# Recognition of sigma-70 by a helical minibinder

The binder covers a largely helical surface of RNA polymerase subunit sigma-70 from Ignavibacteria, where aromatic and aliphatic patches lie between charged side chains.

Target: MIAEEELFRLIKNAVEGDLSAFEAILKNHQYYAYTVAFRVLTNDDDAKDVVQESFVRIWKHLGSYNKKVKFTTWMYKIVINLCYDKLRARKTENERRETIGDDFVSGLDNPEKQLTNKEQAEIIKHVSNGLPEKQRMVFVLRDLEELTTDEVSQIMDISAESVKTNLSIARKTIRTKLIKWRVTNEL

Starting binder, 67 residues: MSDSKKSSEEKLRELISKVLDKGEKALKAIHKANYNGFDDDDDDDPSKLAKKFGRKQIKAFKKLLNL

Predicted starting complex, target first:
Amino acid sequence: MIAEEELFRLIKNAVEGDLSAFEAILKNHQYYAYTVAFRVLTNDDDAKDVVQESFVRIWKHLGSYNKKVKFTTWMYKIVINLCYDKLRARKTENERRETIGDDFVSGLDNPEKQLTNKEQAEIIKHVSNGLPEKQRMVFVLRDLEELTTDEVSQIMDISAESVKTNLSIARKTIRTKLIKWRVTNEL
Amino acid sequence: MSDSKKSSEEKLRELISKVLDKGEKALKAIHKANYNGFDDDDDDDPSKLAKKFGRKQIKAFKKLLNL
């Protein structure tokens, strides 16, 4: 992550039309944007499309960026809105089900066993993909990206209370499914 | 209707596409870390960010299970 003073200098130059400054912003932020998009969409091509379109919108709207807000928070708002568009397009087409069945989670044989990092990641991915969209986005932004409630409220245009409620439900759902999986696989 | 000038938006999209294509190797590493694993110890690689994101997933998992 580049220093905040350097970022603000690049933003000023990019607002004045300097594409080289914008290119530096893009190089330093593309991976953060991709990671959020992929965690929400769980599709590589869709995530790449969102990142490309996000930076088009960032360029067009960079002059309205308010320094009282972190740049990554402002960027994530653009990314999340485009993720909503992709998810809505999937429902309209009635064909983009990236959900993996419960049998995938049945690979955990013994809850007393220490899970490998790969097994843990696959379980979290499977369970989070079964969450409603708002709950999944809140979980990704709060627990995986470690953003504050206020930042997520700004990103998703929902109240802080809605962030807290969706997060609480998401965490409970994930925990319940993981505990149930452990109990089932011990018997 | 052939236009010999590219619009400002077309130039911008080309710039973005070129940067993302050059970064594709690192994007593939981030994708792999989100899908399959977290335990590469290469700190000088463009995939360093991917390892960080994978560790965040493990941390969140342990917290949900009270580990």

Below, positions refer to the binder, and residues written with a letter and number belong to the target. The first helix runs from the target's W59, past F22 and L26, to an aromatic patch of Y31, Y34 and F38. The second reaches from Y32 toward F139, I174 and L178.

All structures and effects come from a prediction model and may not reflect real binding. Each variant is compared with the parent sequence, the best design so far, and its substitutions are carried forward only if it improves on that parent.

## The ends of the helices

Substituting Y to Q at position 35 and L to A at 65 leaves predicted binding level with the parent sequence. Glutamine gives up the tyrosine's packing on target F38 and only grazes K125, while alanine still reaches L178.

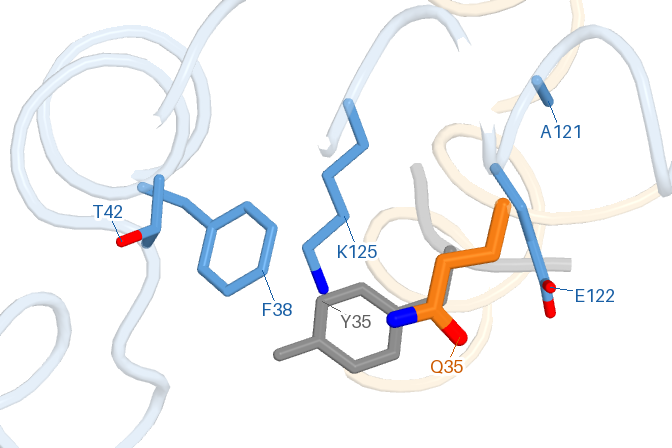
Y to Q at binder position 35 near target F38 and K125, with the old side chain gray, the new one orange and target residues blue. Dashes in these pictures mark polar contacts in a single prediction; the text goes by what most predictions agree on, which may be fewer bonds.

Following L to E at position 12, R to L at 13 and F to M at 38, the binder is expected to bind far less tightly. No reliable complex emerges. Plausibly, a carboxylate is unwelcome where leucine lay against F22, V56 and W59; position 13 also cannot keep its salt bridge to E53.

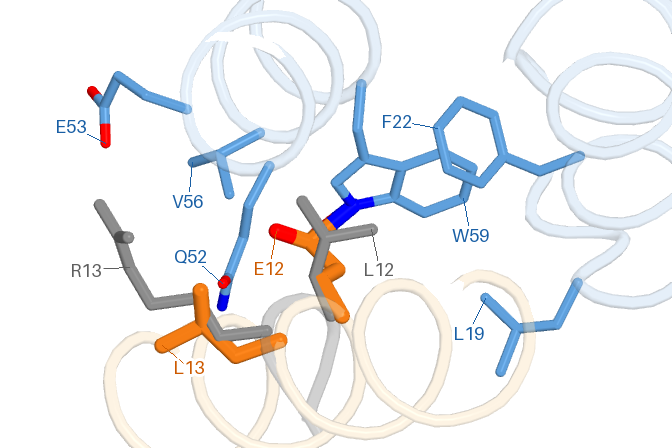
L to E at position 12 and R to L at 13, near target F22, E53, V56 and W59.

Carrying L to F at position 12, I to R at 30 and L to I at 64, the binder forms a weaker predicted interaction. Its placement is uncertain, so explanations are tentative: phenylalanine may crowd W59, and arginine brings charge to a site between Y31 and Y34.

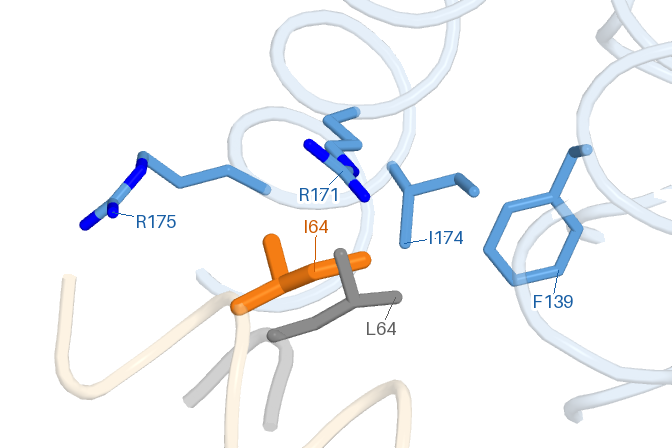
L to I at position 64, near target F139, R171 and I174.

## The aromatic patch and its neighbours

With L to N at position 27 and D to E at 40, binding would probably be unchanged. Asparagine still lies against Y31 and Y34, suggesting that this site tolerates polarity. Neither acid at position 40 holds a lasting contact.

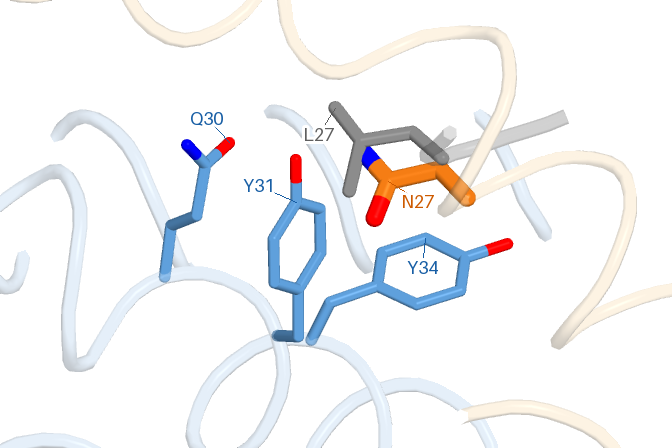
L to N at position 27, near target Y31 and Y34.

Substituting F to Y at position 53, K to L at 56 and F to H at 61 keeps modelled binding about level. Position 53 leaves Y32 and T35, position 56 loses a marginal contact, and histidine abandons the packing on I124 and L178. These losses do not explain the neutral result.

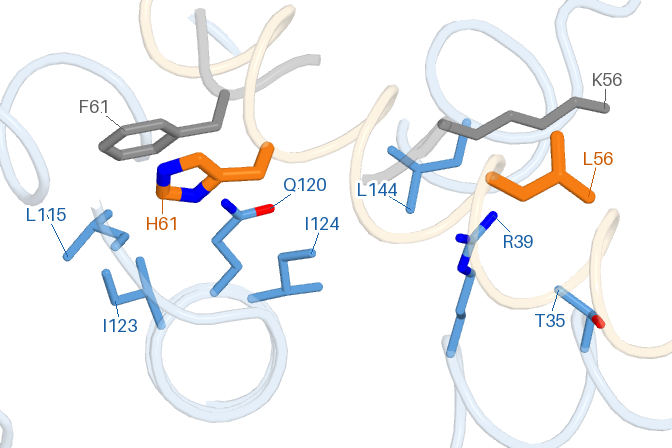
F to H at position 61 and K to L at 56, near target Q120, I124 and L144.

After E to K at position 24, L to M at 27 and F to W at 53, the binder should bind about as tightly as the parent sequence. Lysine loses a faint contact with K48. Flexible methionine adds Q30 and K48, and tryptophan adds Y31 but loses a backbone hydrogen bond with R39.

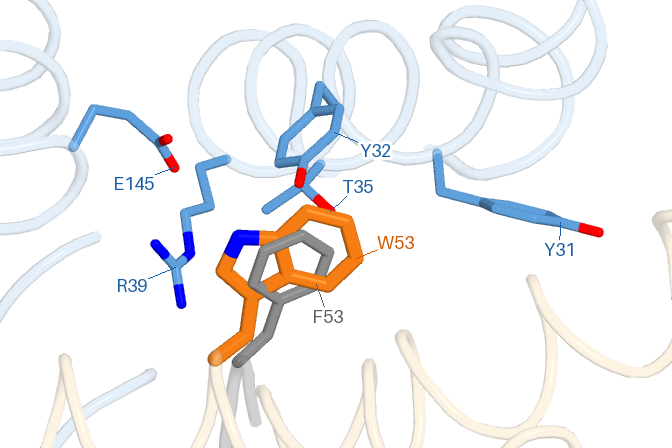
F to W at position 53, near target Y31, Y32 and T35.

Carrying L to A at position 12 and N to L at 34, the binder forms a stronger predicted interaction and becomes the parent sequence. Leucine trades a hydrogen bond with R39 for packing across T35, F38 and R39, whose long side chain offers nonpolar surface. Alanine retains only W59, which gains hydrogen bonds with the serine at position 8. Either substitution could be responsible.

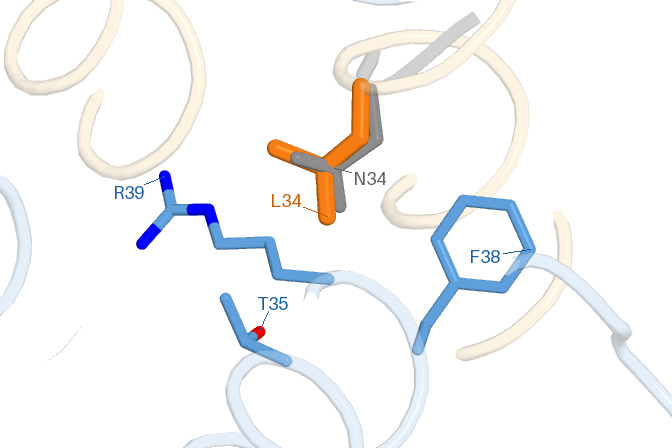
N to L at position 34, near target T35, F38 and R39.

With R to K at position 13, F to Q at 38 and F to L at 53, binding would probably be compromised. Lysine misses the salt bridge to E53, and glutamine loses slight contacts with N117 and K118. Leucine keeps T35 but leaves Y31 and Y32, which may be better served by an aromatic ring.

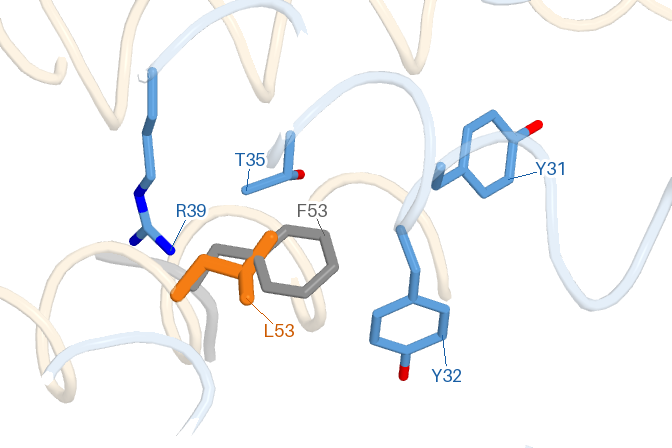
F to L at position 53, near target Y31, Y32 and T35.

Substituting H to A at position 31, N to V at 36 and D to E at 40 raises predicted binding, and this variant becomes the parent sequence. Alanine keeps F38 while withdrawing from Y34 and D44; positions 36 and 40 remain peripheral. The contacts offer no clear explanation, though alanine generally stabilizes helices.

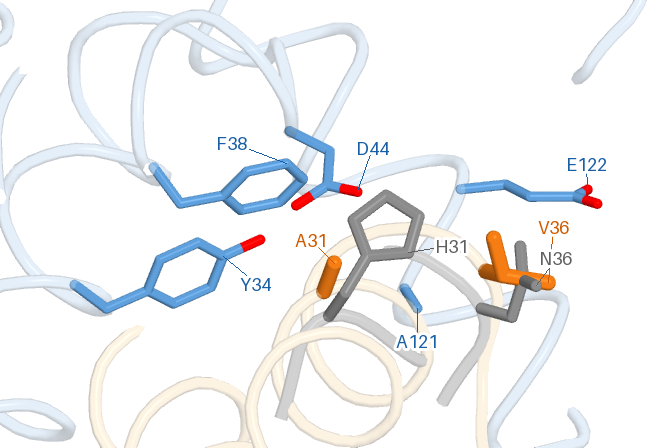
H to A at position 31 and N to V at 36, near target Y34, F38, D44 and A121.

## The second helix and the surface around F139

Following R to Q at position 13 and L to I at 64, the binder is expected to bind about as tightly as before. Isoleucine preserves packing on F139, R171 and I174. Glutamine keeps V56 without the E53 salt bridge, which therefore seems dispensable, although a new hydrogen bond from position 17 to Q52 may compensate.

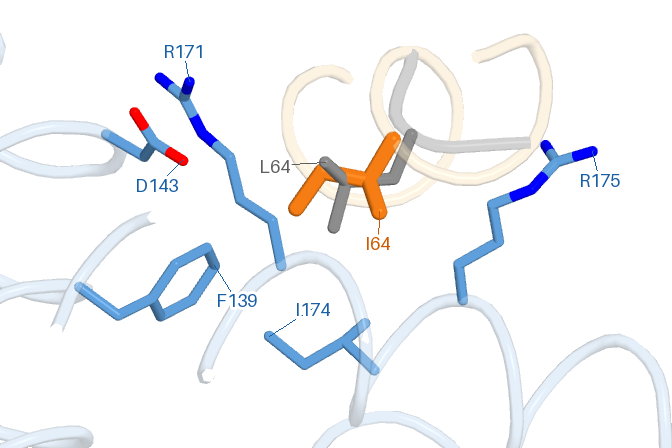
L to I at position 64, near target F139, R171, I174 and R175.

Carrying I to N at position 58, F to S at 61 and L to Y at 64, the binder forms a weaker modelled interaction. Asparagine shifts from Q120 to N117, and serine vacates the hydrophobic patch of I124, F139, I174 and L178. Tyrosine adds hydrogen bonds to D143 and R171, but extra contacts need not mean a better fit.

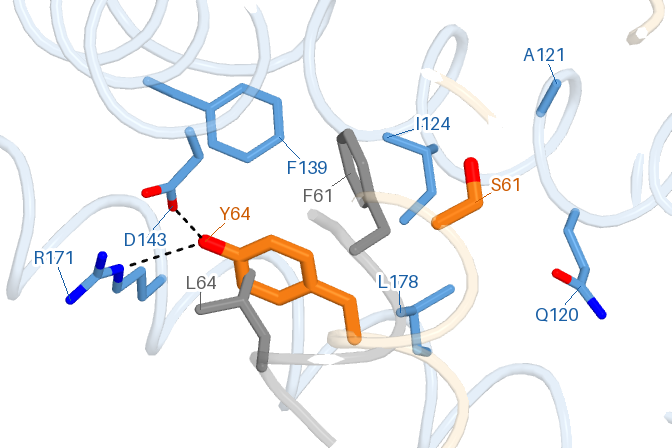
L to Y at position 64 and F to S at 61, near target I124, F139, D143 and R171.

With Y to L at position 35, I to D at 58 and A to L at 60, binding would probably suffer. Position 35 loses T42 and a hydrogen bond to the R39 backbone, and aspartate barely reaches Q120. Position 60 gains packing on F139, D143 and L144, perhaps displacing position 64, which leaves I174.

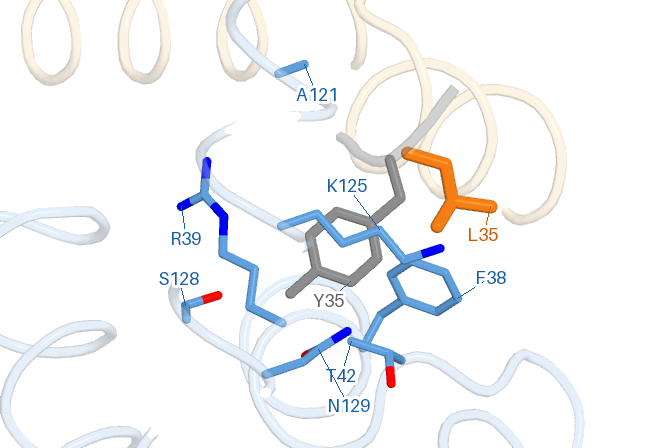
Y to L at position 35, near target F38, R39, T42 and K125.

Substituting Y to L at position 35, K to F at 56 and L to A at 64 lowers predicted binding. Position 35 sheds the same contacts again. Phenylalanine cannot donate the lysine's hydrogen bond to the L144 backbone, and alanine falls short of F139, R171 and I174, probably leaving that site underfilled.

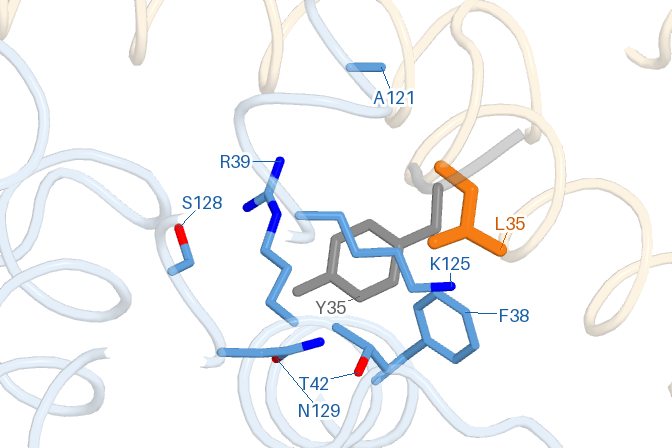
Y to L at position 35, beside target F38, T42 and K125.

## The margins of the interface

After Y to Q at position 35 and K to L at 62, the binder is expected to bind as tightly as the parent sequence. Position 62 loses only a glancing contact with Q120. Glutamine keeps F38 and K125, just as leucine did, so the tyrosine's lost contacts alone are unlikely to explain the two preceding results.

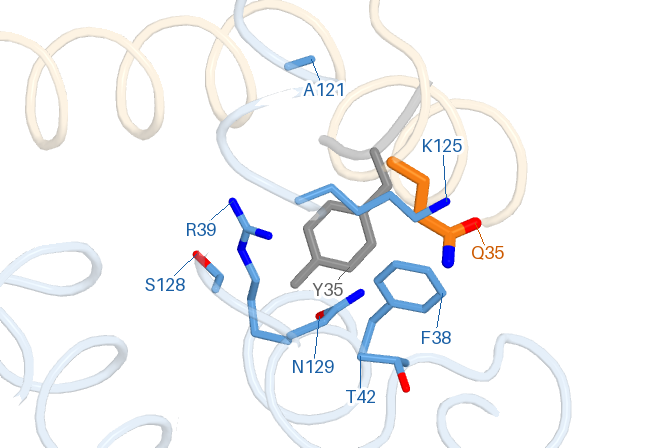
Q replacing Y at position 35, near target F38, R39 and K125.

Carrying S to P at position 8, A to L at 12 and L to Q at 67, the binder forms a predicted interaction that roughly matches the parent's. Leucine regains F22 and V56, proline loses the hydrogen bonds with W59, and position 67 gains a backbone hydrogen bond with R175. Gains and losses may cancel.

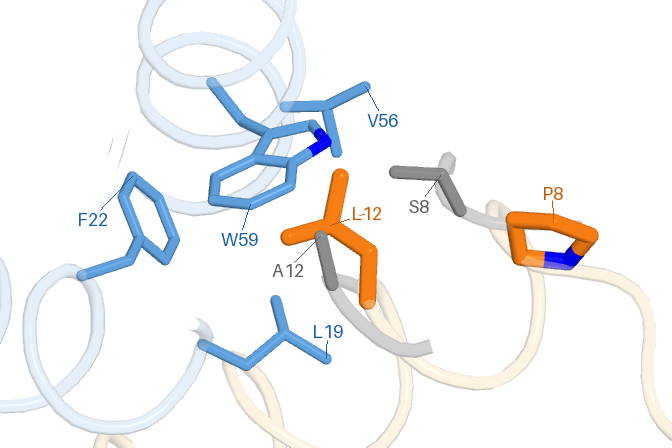
A to L at position 12 and S to P at 8, near target F22, V56 and W59.

With E to D at position 24, Y to Q at 35 and I to L at 58, binding would probably improve, making this the parent sequence. Aspartate forms a salt bridge with K48, which glutamate only brushed. Glutamine retains F38, and leucine shifts from Q120 to T116. Since glutamine appeared in two neutral variants, the other substitutions are likelier contributors.

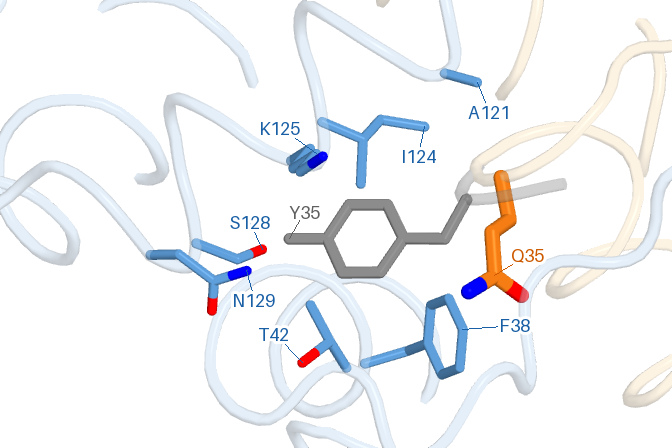
Y to Q at position 35, near target F38, T42 and K125.

Substituting A to P at position 33, K to E at 56 and L to I at 64 sharply lowers predicted binding. Proline may distort the first helix, as neighbouring position 34 loses F38 and R39. Glutamate leaves E145 and E146, consistent with charge repulsion. Isoleucine keeps the main packing at position 64 and was tolerated once before.

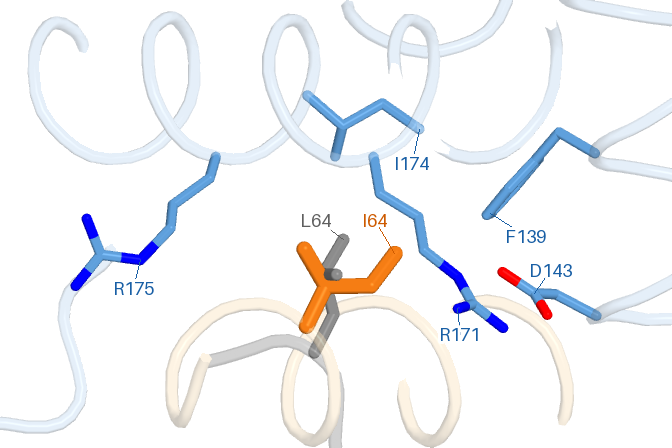
L to I at position 64, beside target F139, R171 and I174.

Following L to I at position 49 and L to A at 65, the binder is expected to bind more tightly, and both substitutions are kept. The new side chains touch the same partners, Y31 and L178, so the contacts leave the gain unexplained.

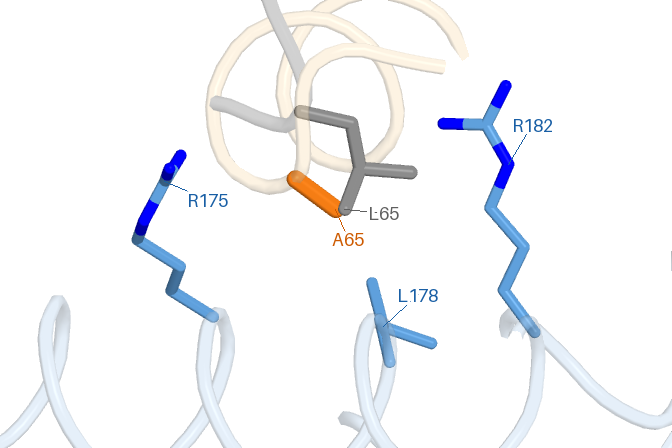
L to A at position 65, near target R175, L178 and R182.

## What the target wants

This last variant is the best overall, with a confidently modelled interface and far better predicted binding than the start.

Final binder: MSDSKKSSEEKARELISKVLDKGDKALKAIAKALQVGFDEDDDDDPSKIAKKFGRKQLKAFKKLANL

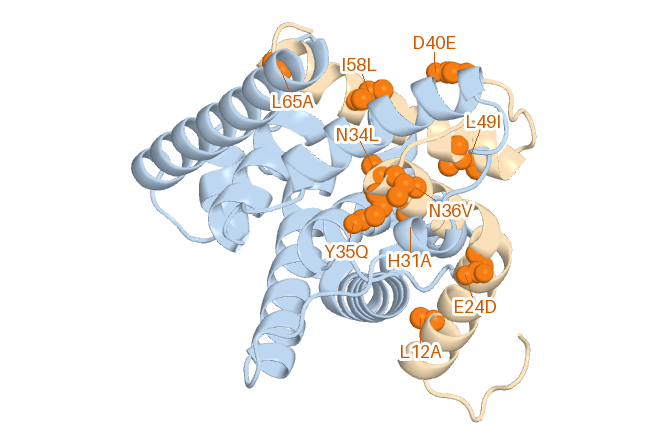
The final complex, with the target pale blue, the binder pale orange and side chains that differ from the start as orange spheres.

The predictions favor a nonpolar stripe along the first helix. Positions 15, 16, 19 and 20, never varied, cover the surface around L19, F22, L26 and V51. Position 12 accepts alanine or leucine against W59, while isoleucine at 30, alanine at 31 and leucine at 34 suit the aromatic patch.

On the second helix, they favor an aromatic ring at 53 near Y31 and Y32, an aliphatic residue at 58, and leucine at 64 against R171 and I174. Phenylalanine at 61 covers I124 and F139, although histidine is tolerated in one variant, and alanine suffices at 65. At the edges, the best design places aspartate at 24 opposite K48 and lysine at 56 near E145 and E146.

The predictions argue against charge or a large ring at 12, proline at 33, an acid at 56, and very small side chains at 61 or 64. Every variant combines substitutions, so each of these preferences remains an inference.